The target is a cupin type-2 domain-containing protein from Pseudomonadota: MTKVKDTASLIGDTFNPFPEPYKSILGDSECKGLGDLFGLTQFGVNLEILEPNAQSALRHWHTKSDEFLYLLEGELCLIMDGGEQVMKRGMCVGFPGGVENGHHLVNRSDKQAKFIVIGSRVAGDKAHYPDDDFKWVEASSGNWVACRKDGTRY

The starting binder is a nanobody: QVQLVESGGGLVQAGGSLRLSCAASERSFSRYSFGWFRQAPGKEREFVAAIRLMDDDTDYADSVKGRFTISRDNNKNTISLQMNSLKPEDTAVYYCAAARRGGYLQLPEEYEHWGQGTQVTVSS

Predicted starting complex, target first:
Amino acid sequence: MTKVKDTASLIGDTFNPFPEPYKSILGDSECKGLGDLFGLTQFGVNLEILEPNAQSALRHWHTKSDEFLYLLEGELCLIMDGGEQVMKRGMCVGFPGGVENGHHLVNRSDKQAKFIVIGSRVAGDKAHYPDDDFKWVEASSGNWVACRKDGTRY
Amino acid sequence: QVQLVESGGGLVQAGGSLRLSCAASERSFSRYSFGWFRQAPGKEREFVAAIRLMDDDTDYADSVKGRFTISRDNNKNTISLQMNSLKPEDTAVYYCAAARRGGYLQLPEEYEHWGQGTQVTVSS
Repeated sequence: MTKVKDTASLIGDTFNPFPEPYKSILGDSECKGLGDLFGLTQFGVNLEILEPNAQSALRHWHTKSDEFLYLLEGELCLIMDGGEQVMKRGMCVGFPGGVENGHHLVNRSDKQAKFIVIGSRVAGDKAHYPDDDFKWVEASSGNWVACRKDGTRY
Repeated sequence: QVQLVESGGGLVQAGGSLRLSCAASERSFSRYSFGWFRQAPGKEREFVAAIRLMDDDTDYADSVKGRFTISRDNNKNTISLQMNSLKPEDTAVYYCAAARRGGYLQLPEEYEHWGQGTQVTVSS
């Protein structure tokens, strides 16, 4: 029987897979893979917890996957091509796949912030990082490898 | 790439105990559910126990419930199966497996990574 879960009691992942210098820039965060917990396959649902000065990701956009963000707690600065907006509890935003609007959240406050991110899983999707010499490359093993845009590994 | 290595198998008399261990080479250990399966000669691989990602919720086959306990240690990246009150019917090769999701963990097809197995033999 499917059980309801209290997200506060779940143990998330604090591992940061990015190489330096990005690991230091991204700061400290915790991710709870709520979609994976229930075996959902068609989209990701993640509870993200950002410490002060942490970032949700390097600024990016997706070629195919939709992304939706909903603020639960604290305050985060949404940075996009067109500028910045502050997001607080109850605020949301969506980014359709294929729209070249690089975005991410930055915690510029002195308190922890939390949000839900939902992303569709579309075959052939790629993330582009407008500010960084960075891309993910899928290896034959199925693992993703951090590379510079010329293909050399970090 | 997750690699799983089981240990702790061996020969034990009926009524005895063994503790199986499974070491995982994975940096995002908390993102995985783990299962133990077993296979006796001439039989299909069967579910024994599972532990879910993030909340350590567990599930057991009816044949082992109350006798076996699955646990994991996120600090040491290990999964254990404490097996008590062992019976000759528990004789099998025991496999550790890992899944990236918490779906139907009783089903072997939910698991992407498998260990090589460790033999448990229970004498009467």

The site comprises the target's loop from L10 to F15, a strand from C31 to G33 and a helix carrying D36, L37 and F38, along with K3, K5, G39 and N143. The binder's CDR1 meets the loop, CDR2 spans the lysines, loop, strand and helix, and CDR3 lies by the helix's end. Numbering is sequential along each chain, with no antibody scheme. Every structure and binding outcome here comes from computation rather than experiment. Each trial edits the incumbent, the best design so far.

What does L to M at position 53 do in CDR2? The modelled interaction gets stronger, and M53 is carried forward. Both side chains rest against the target's D36 and L37, so the contacts alone do not explain the gain. Flexible, unbranched methionine may fit that surface more closely.

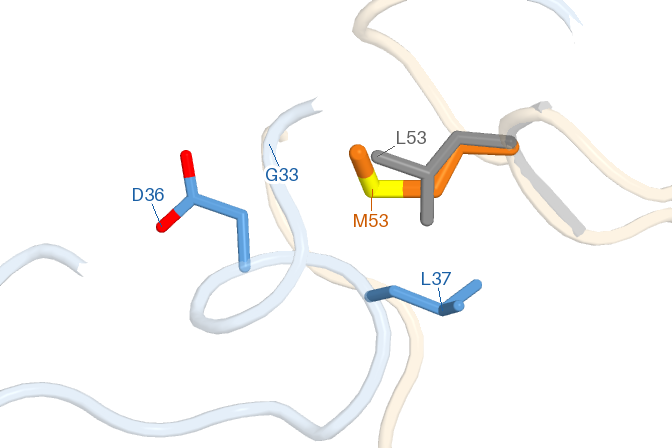
L to M at position 53, with the old side chain gray, the new one orange and target G33, D36 and L37 blue. Here and below, any dashes link polar atoms that lie close in one sampled model; the text follows the consensus of the predictions, so the two can differ.

How does D to Y at position 55 fare in CDR2? The modelled interaction becomes much weaker. D55 forms a salt bridge with target K5 and touches L10. The bulky, neutral tyrosine cannot keep that charge pair, and the binder adopts a different pose, with Y55 against target P17 and W136 and a backbone hydrogen bond to N143.

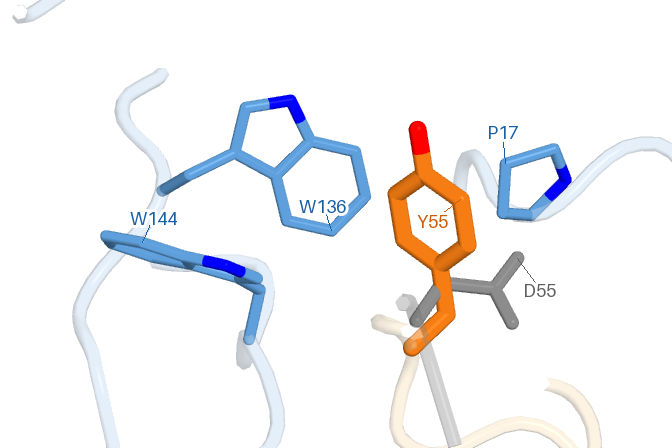
D to Y at position 55, with the old binder laid onto the new pose near target P17, W136 and W144.

What about D to N at position 55? This trial gives a much weaker modelled interaction, with no reliable placement of the binder. Asparagine is about the size of aspartate but neutral, which suggests that the charge facing target K5 is what matters.

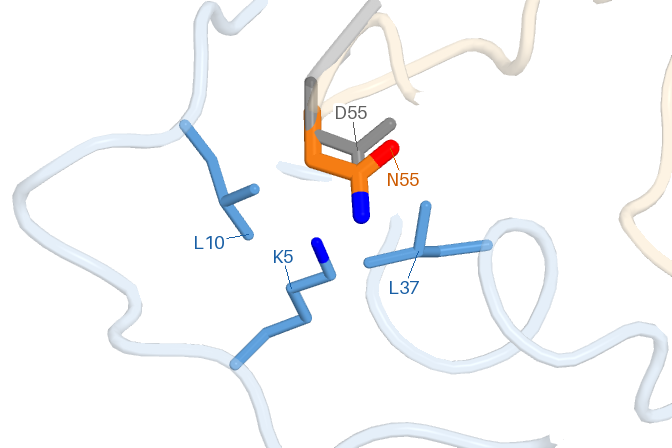
D to N at position 55, overlaid on the earlier pose beside target K5, L10 and L37.

What follows from R to N at position 27, S to R at position 30 and D to T at position 55? Together they greatly weaken the modelled interaction. In CDR1, N27 still touches target F15, while position 30 trades a hydrogen bond to the target's G12 backbone for contact with I11. T55 touches target K5 and L37 without a salt bridge. That loss fits the other trials at position 55, though no edit is isolated here.

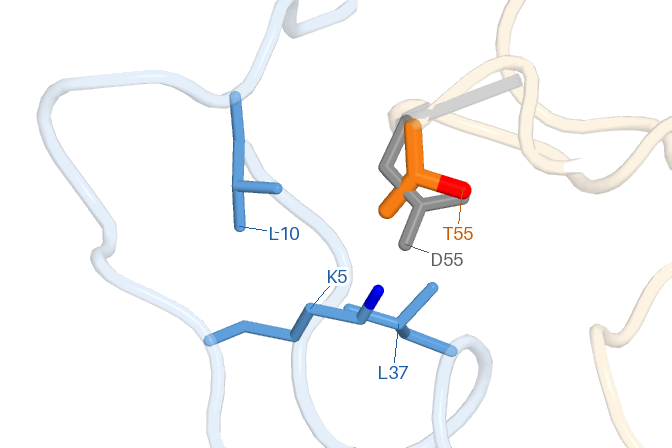
D to T at position 55, with target K5, L10 and L37.

How does CDR1 take R to E at position 31? The modelled interaction is far weaker. A salt bridge with target D13 gives way to two neighbouring negative charges, which probably repel. The binder's S28 also loses its hydrogen bond to D13.

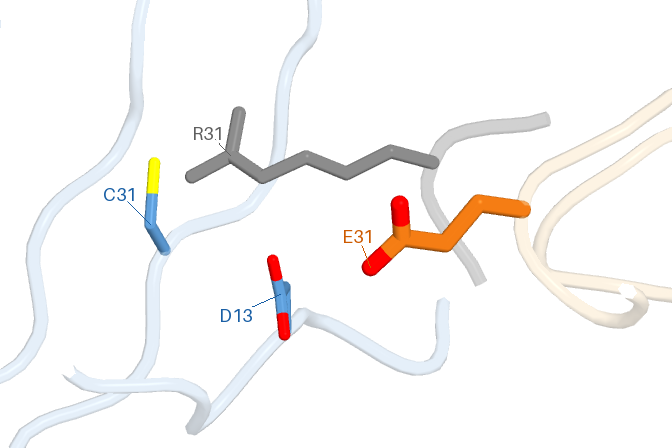
R to E at position 31, with target D13 and C31.

What happens with R to I at position 52, M to V at position 53 and Y to G at position 104? The modelled interaction weakens sharply. In CDR2, R52 and M53 both lie against target L37, which I52 and V53 only graze, and position 53 also leaves target D36. Position 104, in CDR3, has no lasting target contact either way. Poorer coverage of the helix is a plausible cause, despite a new salt bridge from binder R100 to target D36.

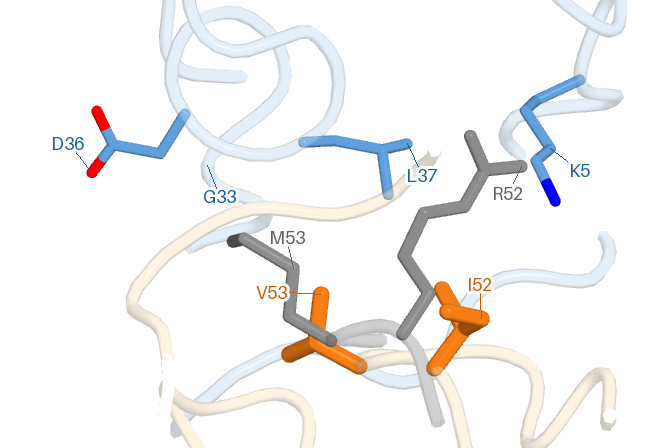
M to V at position 53 and R to I at position 52, with target K5, G33, D36 and L37.

Where does R to N at position 31 lead? It leads to a weaker modelled interaction. N31 still touches target D13 but cannot form the salt bridge. The setback is smaller than with glutamate, consistent with losing an attraction without adding a repulsion.

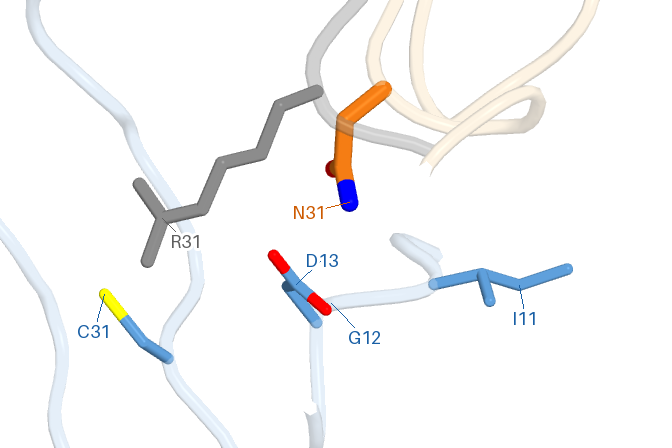
R to N at position 31, with target I11, G12, D13 and C31.

What does G to P at position 103 do in CDR3? It strengthens the modelled interaction, and P103 joins M53 in the incumbent. Glycine only brushes target L37, F38 and G39, whereas the proline ring settles against F38 and G39. Binder R100 gains a salt bridge with target D36, although some contacts go, including the bridge from binder D57 to target K5. Proline may help both by adding nonpolar contact and by restraining the loop.

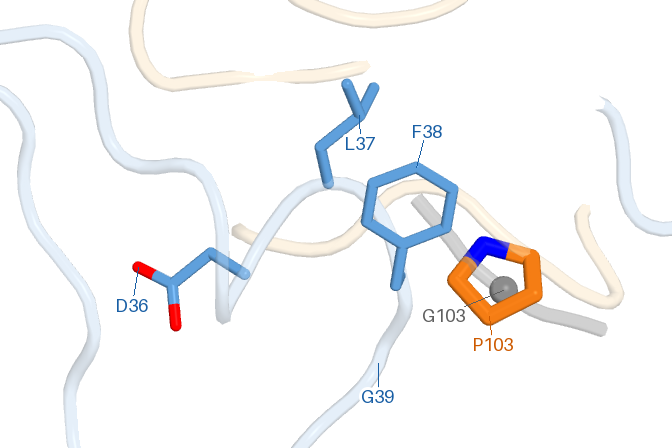
G to P at position 103, with target D36, L37, F38 and G39.

How does R to F at position 27 turn out? The modelled interaction gets much weaker. R27 lies against target F15, but F27 finds no stable partner, and the backbone hydrogen bond between binder G102 and target D36 disappears. Arginine's long reach and flat, charged tip may suit that aromatic ring better than a second ring does.

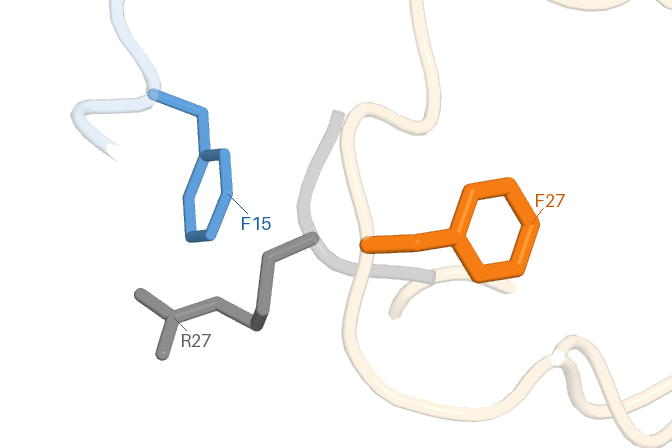
R to F at position 27, with target F15.

What comes of S to G at position 30, R to N at position 101 and G to N at position 102? The result is a far weaker modelled interaction. G30 lacks the hydroxyl that bonds to target G12, and N102 loses the backbone hydrogen bond with target D36, which position 101 only skims before and after. Binder M53 also comes away from the helix. Any of these losses could contribute.

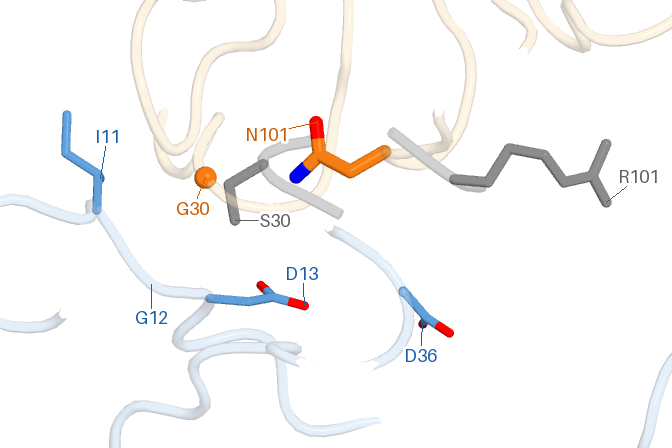
S to G at position 30 and R to N at position 101, with target I11, G12, D13 and D36.

What about P to F at position 103? The modelled interaction weakens. Phenylalanine keeps contact with target F38 but not G39, and the bridge from binder R100 to target D36 is lost. Proline's compact shape and constrained backbone seem more useful here than nonpolar bulk.

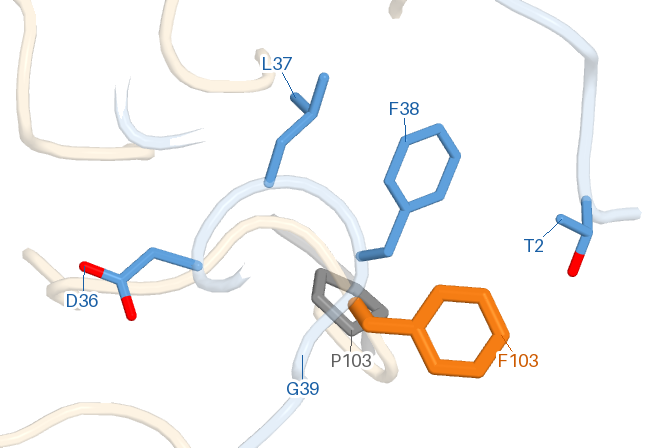
P to F at position 103, with target T2, D36, L37, F38 and G39.

How does M to Q at position 53 fare? The modelled interaction becomes far weaker, and no dependable pose emerges. Glutamine is close to methionine in length, but its polar amide is probably a poor match for target L37, where M53 rests.

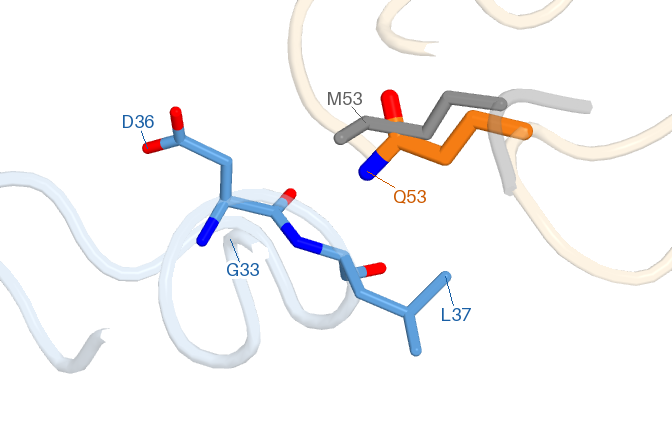
M to Q at position 53, with target G33, D36 and L37.

What is the effect of R to Y at position 52, M to I at position 54 and R to H at position 101? They leave the modelled interaction much weaker and the binder's placement uncertain. In the incumbent, M54 nestles among target L10, K32 and G33 and shares a backbone hydrogen bond with I11. Branched isoleucine might disturb that fit, or Y52 might crowd target L37, but the trial cannot separate the edits.

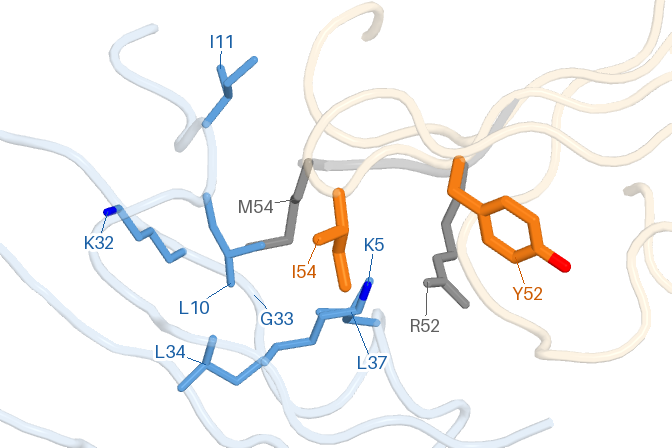
M to I at position 54 and R to Y at position 52, overlaid on the earlier pose near target K5, L10, I11, K32, G33 and L37.

What happens with R to I at position 52, R to H at position 101 and Y to F at position 104? The modelled interaction grows stronger, and all three edits enter the incumbent. I52 keeps contact with target L37 while removing a positive charge near target K5. H101 only grazes target D36, and F104 makes no steady contact, both as before. Binder M54 gains contact with target I11 and L37, and binder D55 with target L10, though binder R100 loses its salt bridge. Relief of repulsion may help, but no single edit can be credited. The earlier setback with I52 may reflect its companions, V53 and G104.

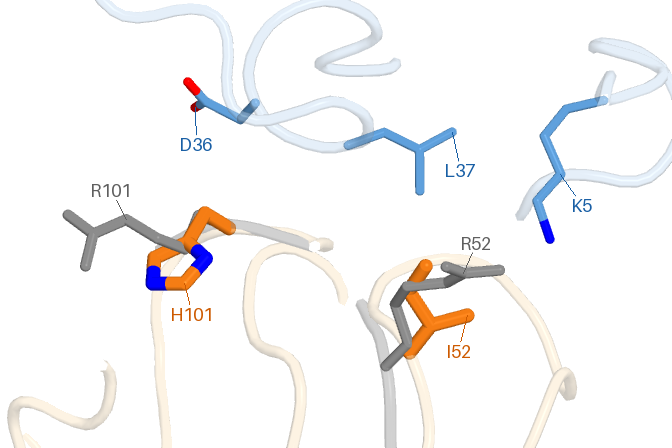
R to I at position 52 and R to H at position 101, with target K5, D36 and L37.

Where do D to N at position 55, D to T at position 57 and G to A at position 102 lead? The modelled interaction weakens greatly, with no trustworthy pose. Both aspartates pair with target K5 in the current incumbent, and both charges are removed. Alanine may also hinder the backbone shape that lets G102 bond to target D36.

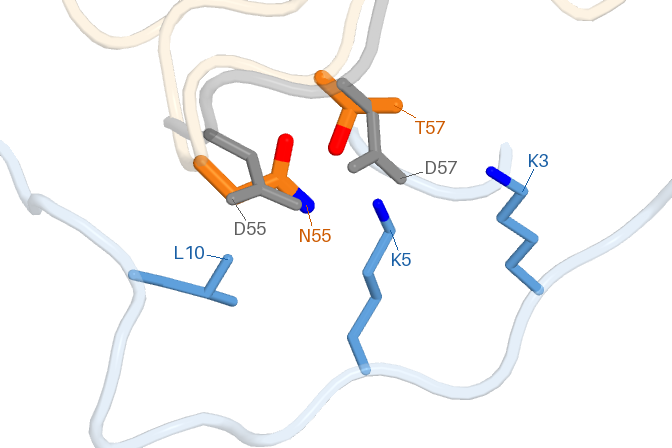
D to N at position 55 and D to T at position 57, overlaid on the earlier pose beside target K3, K5 and L10.

What does R to F at position 31 do? It makes the modelled interaction weaker. The ring touches target D13 and C31, but the added contact apparently does not repay the lost salt bridge with D13.

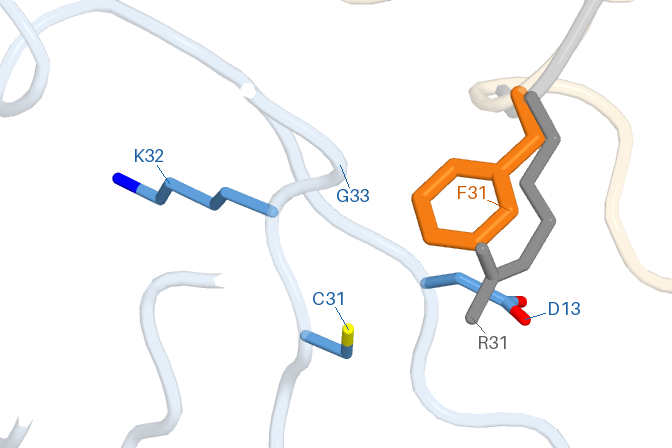
R to F at position 31, with target D13, C31, K32 and G33.

The best design overall is this one: QVQLVESGGGLVQAGGSLRLSCAASERSFSRYSFGWFRQAPGKEREFVAAIIMMDDDTDYADSVKGRFTISRDNNKNTISLQMNSLKPEDTAVYYCAAARHGPFLQLPEEYEHWGQGTQVTVSS

It carries I52, M53, H101, P103 and F104. Its modelled interaction is much stronger than the starting binder's, and its interface is predicted with confidence.

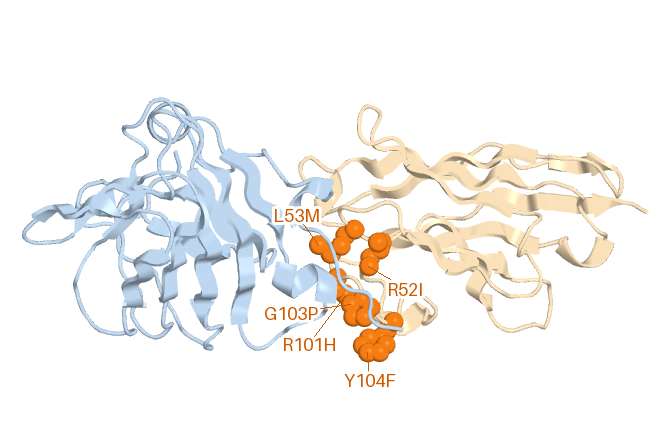
The final complex, with the target pale blue, the binder pale orange and the side chains that differ from the start as orange spheres.

The predictions favor a binder that matches the target's charges around a nonpolar centre. In CDR1, that means positive R31 and hydrogen-bonding S28 at target D13, S30 at the target's G12 backbone, and R27 against target F15. In CDR2, it means negative D55 facing target K5, with D57 in a less certain supporting role. Between them, the binder's nonpolar I52, M53 and M54 cover target L37 and its surroundings. In CDR3, G102 supplies a backbone hydrogen bond to target D36, and compact P103 meets target F38 and G39.

The predictions disfavor removing the charge at binder position 31 or 55, reversing it at 31, and placing a polar side chain, or possibly a short one, at 53. They also go against the aromatic rings tried at 27, 31, 55 and 103, where bulk appears to be no substitute for a matching charge or shape.